The site on this Brevundimonas toxin poses a mixed chemical problem. Its loops set opposite charges close together, with R55 near E58, and include the prolines P59 and P60 and the acidic pair D76 and D77. Its strands present the hydrophobic L81 and L83 along with the basic R5. A binder has to cover nonpolar surface without leaving buried charges unpaired.

Target sequence: MARLRISKAARADMRAIFRQSAEMFGLSQADAYVADLHSAFDLIATFPQSGRESRKTEPPVRILPRKAHIILYASDDQGVLILRVRHAREDWLNDPLGHTADTGGEP

Starting antibody Fv: VH: QVQLVQSGAEVKKPGASVKVSCKASGYTFTRYYMHWVRQAPGQGLEWMGRIDPKNGDTKYAPRLQDRVTMTRDTSTSTVYMELSSLRSEDTAVYYCARLSSIGGFDYWGQGTTVTVSS VL: DVVMTQSPLSLPVTLGQPASISCKSSQSIDEDSIFNSLHWFQQRPGQSPRRLIYKIYELLSGVPDRFSGSGSGTDFTLKISRVEAEDVGVYYCMQSNGDSYTFGQGTRLEIK

In silico complex, binder last:
């Protein structure tokens, strides 16, 4: 299992996802959804090559879809870094600031 | 074990060209961009450009783009940097450096000294 | 072009004392950006550079925890909490933005 780190921005993404999910679907659903996203992080740590590589960025980024979200991460011989967790319907490669995710009420 | 092994030192006259090689081992060659960085004596680091070894796409520093060419050979896991119309100010140590998937240059070659003198 | 300015250029330090190196960018660096970031490198005498910190404050495996990075916007700092003899060398910040890569001038750290 590779060393797993979660960036400051990705932690903020997770808090926003929890907040939006709790508001829309209640605390029980929000807890379950966030727990599932964390289980996907563990999958990435176990199989760092599981996400699709995108060369639209430099360096390339890896992308793992999970439910309504996409997990953006980097992987090398020394570990895995979760970069962002974005809603699947965002054009996050062309919006690096994530304004839609920060302001949106979408799950 | 990731290694980047560069070709040996070169002495050139002004106006000549030099081609430096960087042989990669210990990882999947086409997965990581390869960069070239040079360092003139007593000076800092200067980025020259990079190549995507999967497809051969390159980007070069604007000051060098008319004189630098980067290529690769996937069958030997080797990248090449050629600098033409050499001047005395091109005297430097030339490094290949791998761009890591998490950012920055995680592995560097040992450096190749190129001396340009009349 | 982005310009990266380091200070000081020469930094003599007593063993066991802290050291602090400043790096200023001519353009703002967004810490959330996938495309744009700041990295720190160490070059020991006679050696190739090696990476210490990527994306402003992320410490690489194998780098001692006495090294830390911080900053935002245009102002960034590398700190060594207690300098050891092995820390002698030149330290570079580097900005990357997907199109180009720019190093600072370097800061030479020496034991006095």
């Amino acid at each position: 299992m590779a060393r797993l780190r979660i960036s400051k921005a990705a932690r903020a993404d997770m808090r926003a996802i929890f907040r939006q999910s709790a508001e829309m679907f209640g605390l029980s659903q929000a807890d379950a959804y966030v727990a599932d996203l964390h289980s996907a992080f563990d999958l990435i740590a176990t199989f760092p090559q599981s996400g699709r590589e995108s060369r639209k960025t430099e360096p390339p980024v890896r992308i793992l879809p999970r439910k309504a979200h996409i997990i953006l991460y980097a992987s090398d011989d020394q570990g895995v870094l979760i970069l962002r967790v974005r809603h699947a319907r965002e054009d996050w490669l062309n919006d690096p600031l994530g304004h839609t995710a920060d302001t949106g009420g979408e799950p | 074990q990731v290694q980047l092994v560069q070709s040996g030192a070169e002495v050139k006259k002004p106006g000549a060209s030099v081609k430096v090689s960087c042989k990669a081992s210990g990882y999947t060659f086409t997965r990581y961009y390869m960069h070239w960085v040079r360092q003139a004596p007593g000076q800092g680091l200067e980025w020259m450009g990079r190549i995507d070894p999967k497809n051969g796409d390159t980007k070069y520093a604007p000051r060098l783009q008319d004189r630098v060419t980067m290529t690769r050979d996937t069958s030997t896991s080797t990248v090449y940097m050629e600098l033409s119309s050499l001047r005395s100010e091109d005297t430097a140590v030339y490094y290949c450096a791998r761009l890591s998937s998490i950012g920055g240059f995680d592995y560097w070659g040992q450096g190749t000294t190129v001396t340009v003198s009349s | 072009d982005v310009v990266m300015t380091q200070s000081p250029l020469s930094l003599p330090v007593t063993l066991g004392q802290p050291a602090s190196i400043s790096c200023k960018s001519s353009q703002s660096i967004d810490e959330d950006s996938i495309f744009n970031s700041l990295h720190w490198f160490q070059q020991r005498p006679g050696q190739s550079p090696r990476r210490l910190i990527y994306k402003i404050y992320e410490l690489l495996s194998g780098v001692p925890d006495r090294f830390s990075g911080s900053g935002s916007g245009t102002d960034f700092t590398l700190k060594i909490s207690r300098v050891e003899a092995e820390d002698v060398g030149v330290y570079y910040c580097m900005q990357s933005n997907g199109d180009s890569y720019t190093f600072g001038q370097g800061t030479r750290l020496e034991i006095k």

All structures and outcomes here are computational predictions, with no experimental check behind them. Antibody residues carry a VH or VL label, while unlabelled residues belong to the target, and numbering runs sequentially along each chain. Each step is compared with the current lead, initially the starting Fv.

## Step 1: VH T30Q, VH R50S, VL D30F

Once these substitutions are introduced, the predicted interaction stays about the same. VH R50S trades a salt bridge to E58 for a hydrogen bond, while VH H35 and VH L99 also pick up E58, perhaps compensating. VH T30Q loses a backbone hydrogen bond to R55, and VL position 30 has no consistent contact either way. The starting Fv remains the current lead.

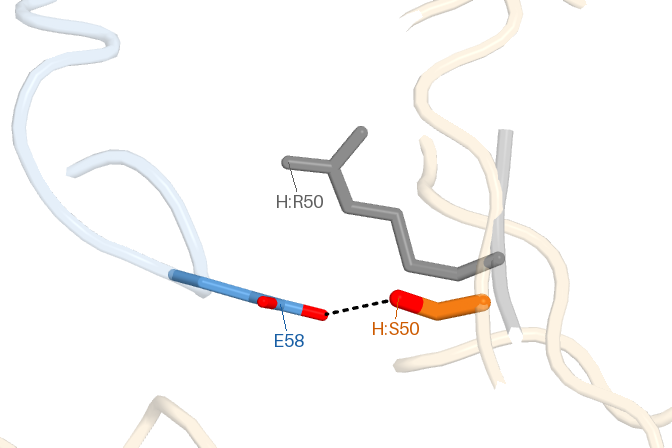
VH R50S beside E58, with the old side chain gray, the new one orange and the target blue. In every panel, a dashed line is a polar contact in that particular model; only those that persist from model to model count as bonds in the text.

## Step 2: VH Y33S, VH S100K, VL Y101F

This variant behaves in the model like the current lead and is not kept. VH Y33S gives up packing against E58 and P60 for a hydrogen bond to E58, and the VH K59 salt bridge to E58 disappears. Meanwhile, VH K100 pairs with D77 and lies against D76 and Q78, and VL F101 rests on E58. Gains and losses may be cancelling.

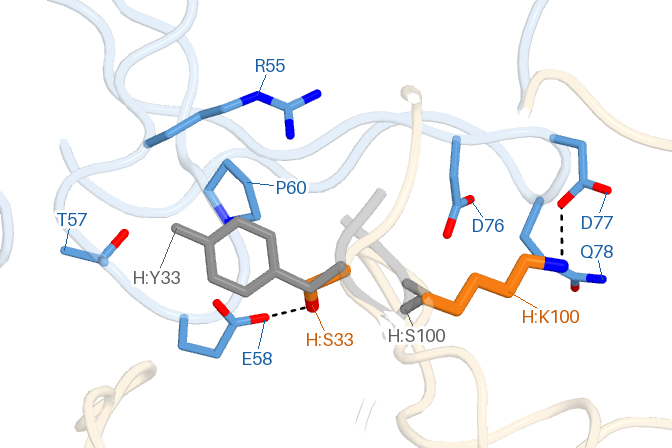
VH S100K and VH Y33S, with target residues including E58, P60, D76, D77 and Q78.

## Step 3: VH K59R, VH D106R, VL S33Y

Given these substitutions, the model expects diminished binding, so the current lead stands. Beforehand, VH K59 forms a salt bridge with E58, VH D106 sits near the similarly charged D76, and VL S33 has no stable partner. An arginine facing D76 looks sensible on paper, but the variant cannot be placed reliably, so the contacts do not identify a culprit.

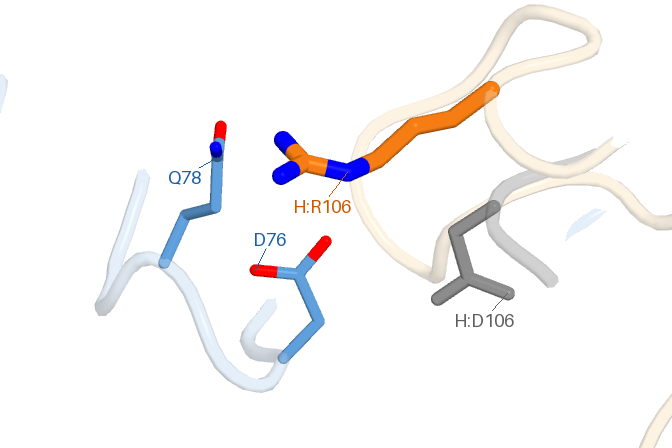
VH D106R with D76 and Q78.

## Step 4: VL Y54F

For the VL Y54F variant, predicted affinity improves, and it becomes the current lead. This framework ring loses its hydroxyl and switches its packing from L81 to R5, while VL Y101 gains a hydrogen bond to E58. Burying a hydroxyl without a partner is costly, which may be why phenylalanine fits better.

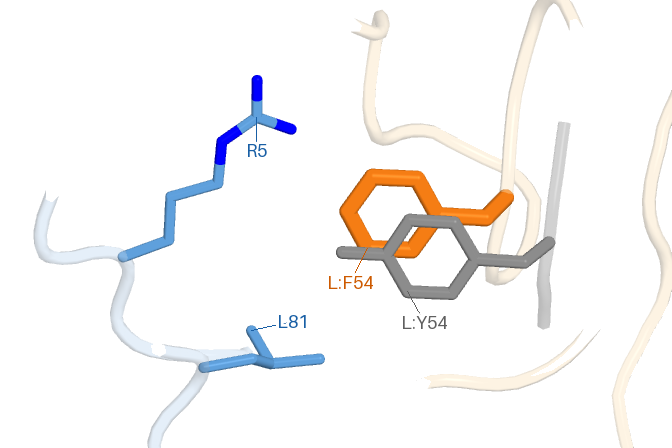
VL Y54F with R5 and L81.

## Step 5: VH Y33W, VL S61G, VL Y101Q

The computed change in binding is a large decrease, and the set is dropped. In the current lead, VH Y33 lies against E58, VL Y101 hydrogen-bonds to it, and VL S61 makes a backbone hydrogen bond with Q78. No dependable bound structure emerges for the variant. Disturbing both tyrosines around E58 is a plausible cause, though no substitution is isolated.

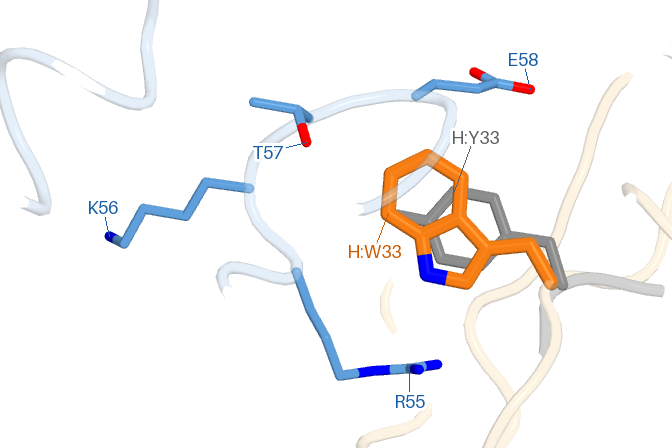
VH Y33W with the target loop from R55 to E58.

## Step 6: VH D52L

Once VH D52L is introduced, the modelled interaction weakens sharply, so the aspartate stays. This CDR-H2 residue forms a salt bridge with R55, which leucine, though similar in shape, cannot make. The model no longer settles on a binding mode, suggesting that this charge pair helps anchor the Fv.

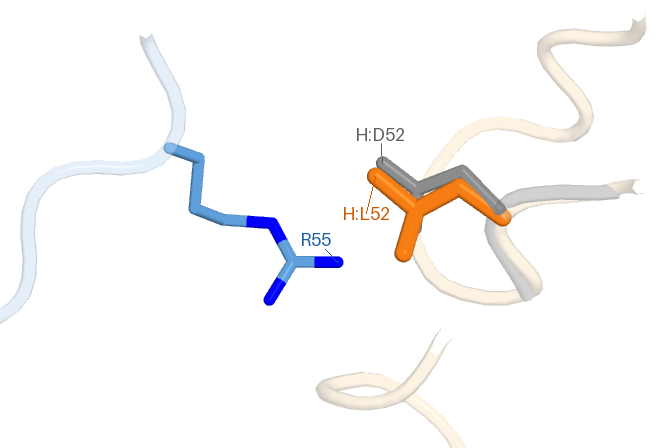
VH D52L near R55, with the variant laid onto the earlier design's pose.

## Step 7: VH R31S, VH D52E, VL E31P

This variant behaves as an improved binder in the prediction and becomes the current lead. VH R31S removes a positive charge near R62 at the cost of a hydrogen bond to S75. VH E52 preserves the R55 salt bridge with a longer side chain, while VL E31P gives up its packing and salt bridge with K8.

The Fv also shifts. VH Y32 now hydrogen-bonds to the D77 backbone, VH R98 pairs with D77, and VL I34 moves from R84 to T57. Relief of repulsion and the new seating could both contribute, but the credit belongs to the set.

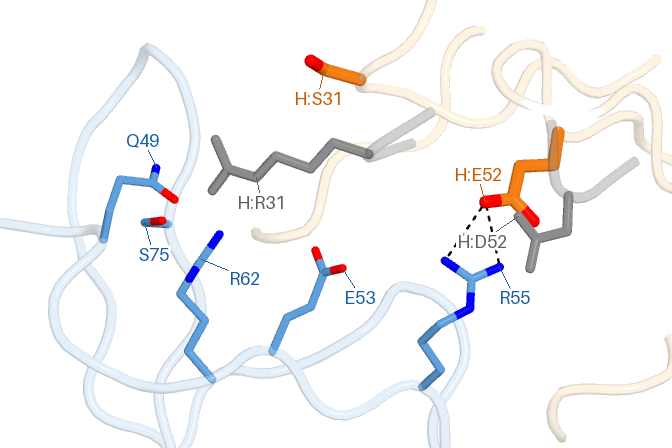
VH R31S and VH D52E, with target residues including R55, R62 and S75.

## Step 8: VH Y32H

Given VH Y32H, the model expects essentially unaltered binding. Histidine at this CDR-H1 position loses the tyrosine's packing on D76 and its hydrogen bond to the D77 backbone, and VH K54 comes near the like-charged R55. The contacts look poorer than the outcome, so those of the tyrosine may be dispensable. The current lead is unchanged.

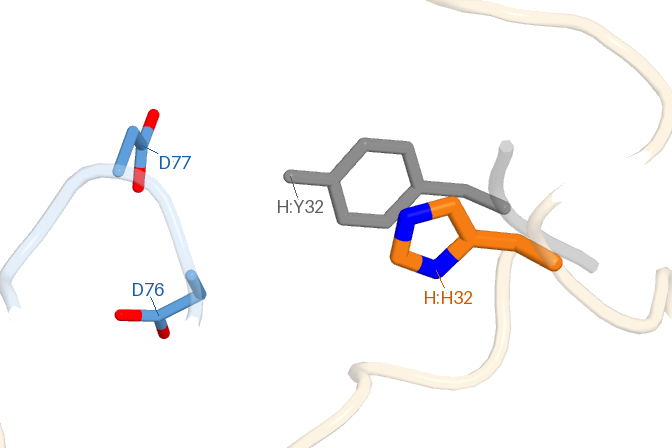
VH Y32H with D76 and D77.

## Step 9: VH L99H

With VH L99H, computed affinity improves, and the substitution is carried forward. Both residues sit against P59 from CDR-H3, so the visible difference is in the neighbours: VH Y33 and VH S101 now also meet P59, and VH S100 meets D76. Histidine may let the loop settle more closely on the target.

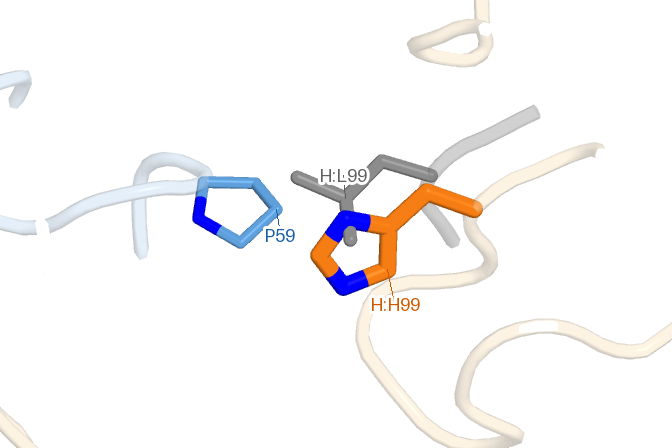
VH L99H with P59.

## Step 10: VL L59Q

The predicted change in binding for VL L59Q is an increase, giving a new current lead. Leucine and glutamine both only graze R5 from CDR-L2. Elsewhere, R5 gains a backbone hydrogen bond with VH I102 and loses its salt bridge with VL E58. A polar residue may suit this lightly engaged position, but the contacts offer no clear explanation.

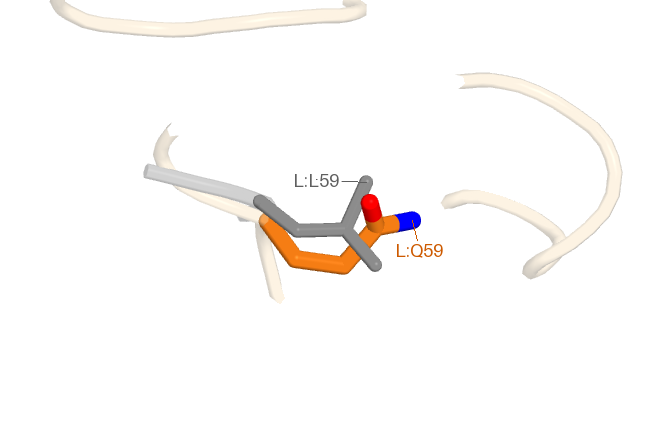
VL L59Q, with no target residue close enough to be drawn.

## Step 11: VL I34L

Once VL I34L is introduced, the predicted interaction persists much as before. Isoleucine in CDR-L1 contacts T57, L83 and W92, whereas leucine contacts L83 and R84. The patch around L83 seems to accept either branching pattern, and the current lead keeps isoleucine.

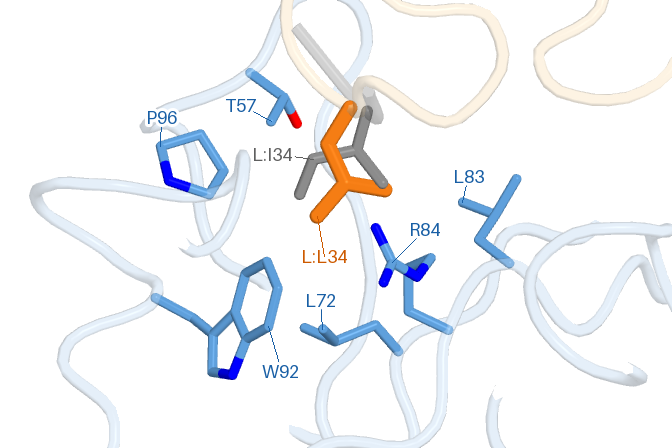
VL I34L, with target residues including T57, L83, R84 and W92.

## Step 12: VH Y33D

Variant VH Y33D is modelled as a severely compromised binder and is discarded. The aspartate gains a salt bridge with R55, but the ring's packing across E58, P59 and P60 is gone. VH S101 also loses P59, and VH I102 loses R5 and G79. Serine was tolerated here in step 2, albeit with other changes, so ring loss may not be the whole story. Adding a negative charge near E58 could also hurt.

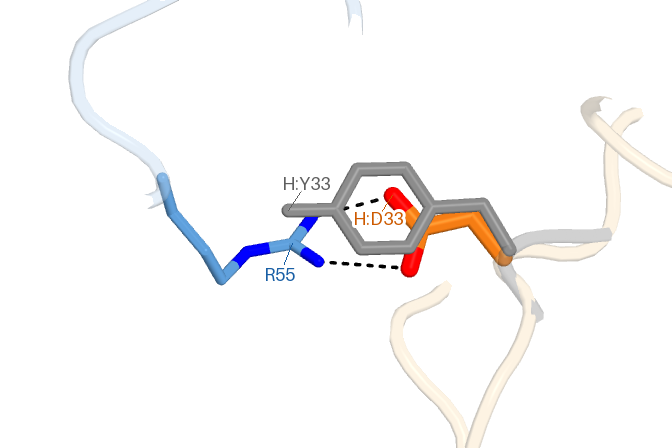
VH Y33D near R55, with the old binder laid onto the new pose.

## Step 13: VH H99F

Given VH H99F, expected binding is about the same, and histidine stays. Phenylalanine keeps the contact with P59, and VL F54 gains one with L81. Since histidine outperforms leucine and phenylalanine matches histidine, the useful feature is probably a flat ring against the proline, with polarity mattering less.

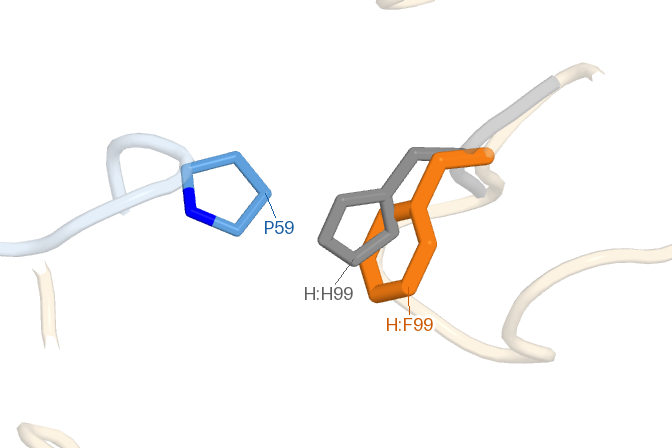
VH H99F with P59.

## Step 14: VL E58L, VL L60S

For this variant, predicted affinity improves, and both substitutions join the current lead. VL E58L exchanges contact with S7 and a hydrogen bond to the K8 backbone for packing on L81. VL L60S removes a leucine that only brushes R5. Nearby, VL K55 reaches L81, VL F54 meets R5, and VL Y57 takes over the K8 backbone bond.

The gain comes despite VH Y33 and VH S101 losing P59 and VH I102 losing its bond to R5. Better burial of L81 is a reasonable explanation, though the two substitutions are not tested separately.

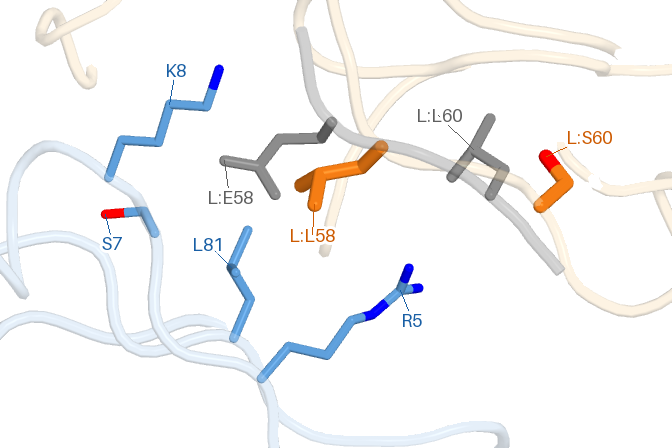
VL E58L and VL L60S with R5, S7, K8 and L81.

## Step 15: VL S61R, VL G98N

The computed change in binding for this pair is negligible, so neither is kept. VL G98 hardly reaches E58, whereas asparagine at this CDR-L3 position hydrogen-bonds to the K56 and E58 backbones and lies against T57 and E58. VL position 61 stays at the fringe of Q78. VH S101 loses its bond to the S75 backbone, which may offset the additions.

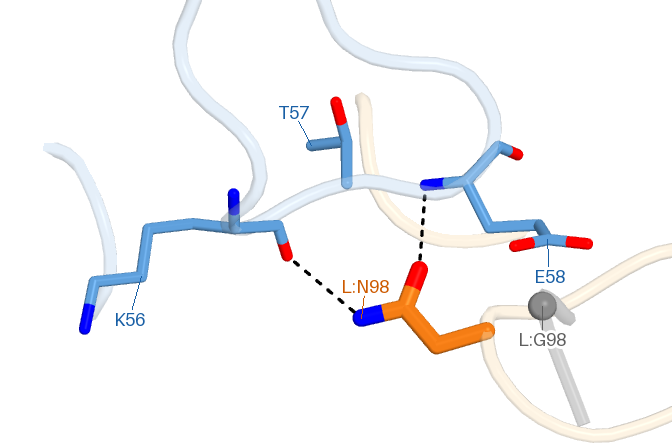
VL G98N with K56, T57 and E58.

## What the predictions favor

The best design overall comes from step 14 and is predicted to bind far better than the start. It carries VH R31S, VH D52E and VH L99H, together with VL E31P, VL Y54F, VL E58L, VL L59Q and VL L60S.

Final sequence: VH: QVQLVQSGAEVKKPGASVKVSCKASGYTFTSYYMHWVRQAPGQGLEWMGRIEPKNGDTKYAPRLQDRVTMTRDTSTSTVYMELSSLRSEDTAVYYCARHSSIGGFDYWGQGTTVTVSS VL: DVVMTQSPLSLPVTLGQPASISCKSSQSIDPDSIFNSLHWFQQRPGQSPRRLIFKIYLQSSGVPDRFSGSGSGTDFTLKISRVEAEDVGVYYCMQSNGDSYTFGQGTRLEIK

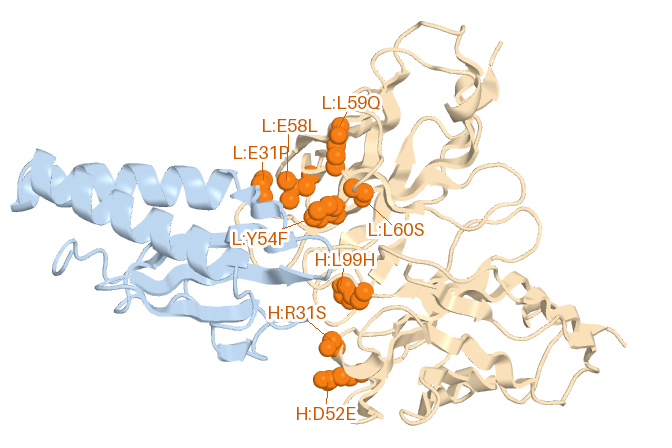
The whole final complex, with the target pale blue, the binder pale orange and side chains that differ from the start as orange spheres.

Along the R55 to P60 loop, the predictions favor matched charges and rings. VH position 52 calls for an acid facing R55, while VH R50, VH K59 and VL Y101 surround E58. VH Y33 covers E58 and P60, and either histidine or phenylalanine at VH position 99 suits P59.

On the strands, the favored side chains are largely nonpolar: VH I102 and VL L58 on L81, isoleucine or leucine at VL position 34 on L83, and VL F54 against R5. At the margins, the model prefers glutamine to leucine at VL position 59, and the best design pairs VH R98 with D77 and drops the arginine facing R62.

The predictions argue against a hydrophobic replacement for the acid at VH position 52 and against aspartate at VH position 33, and suggest caution in changing both tyrosines around E58 at once. An added salt bridge or hydrogen bond should be weighed against the contacts it displaces.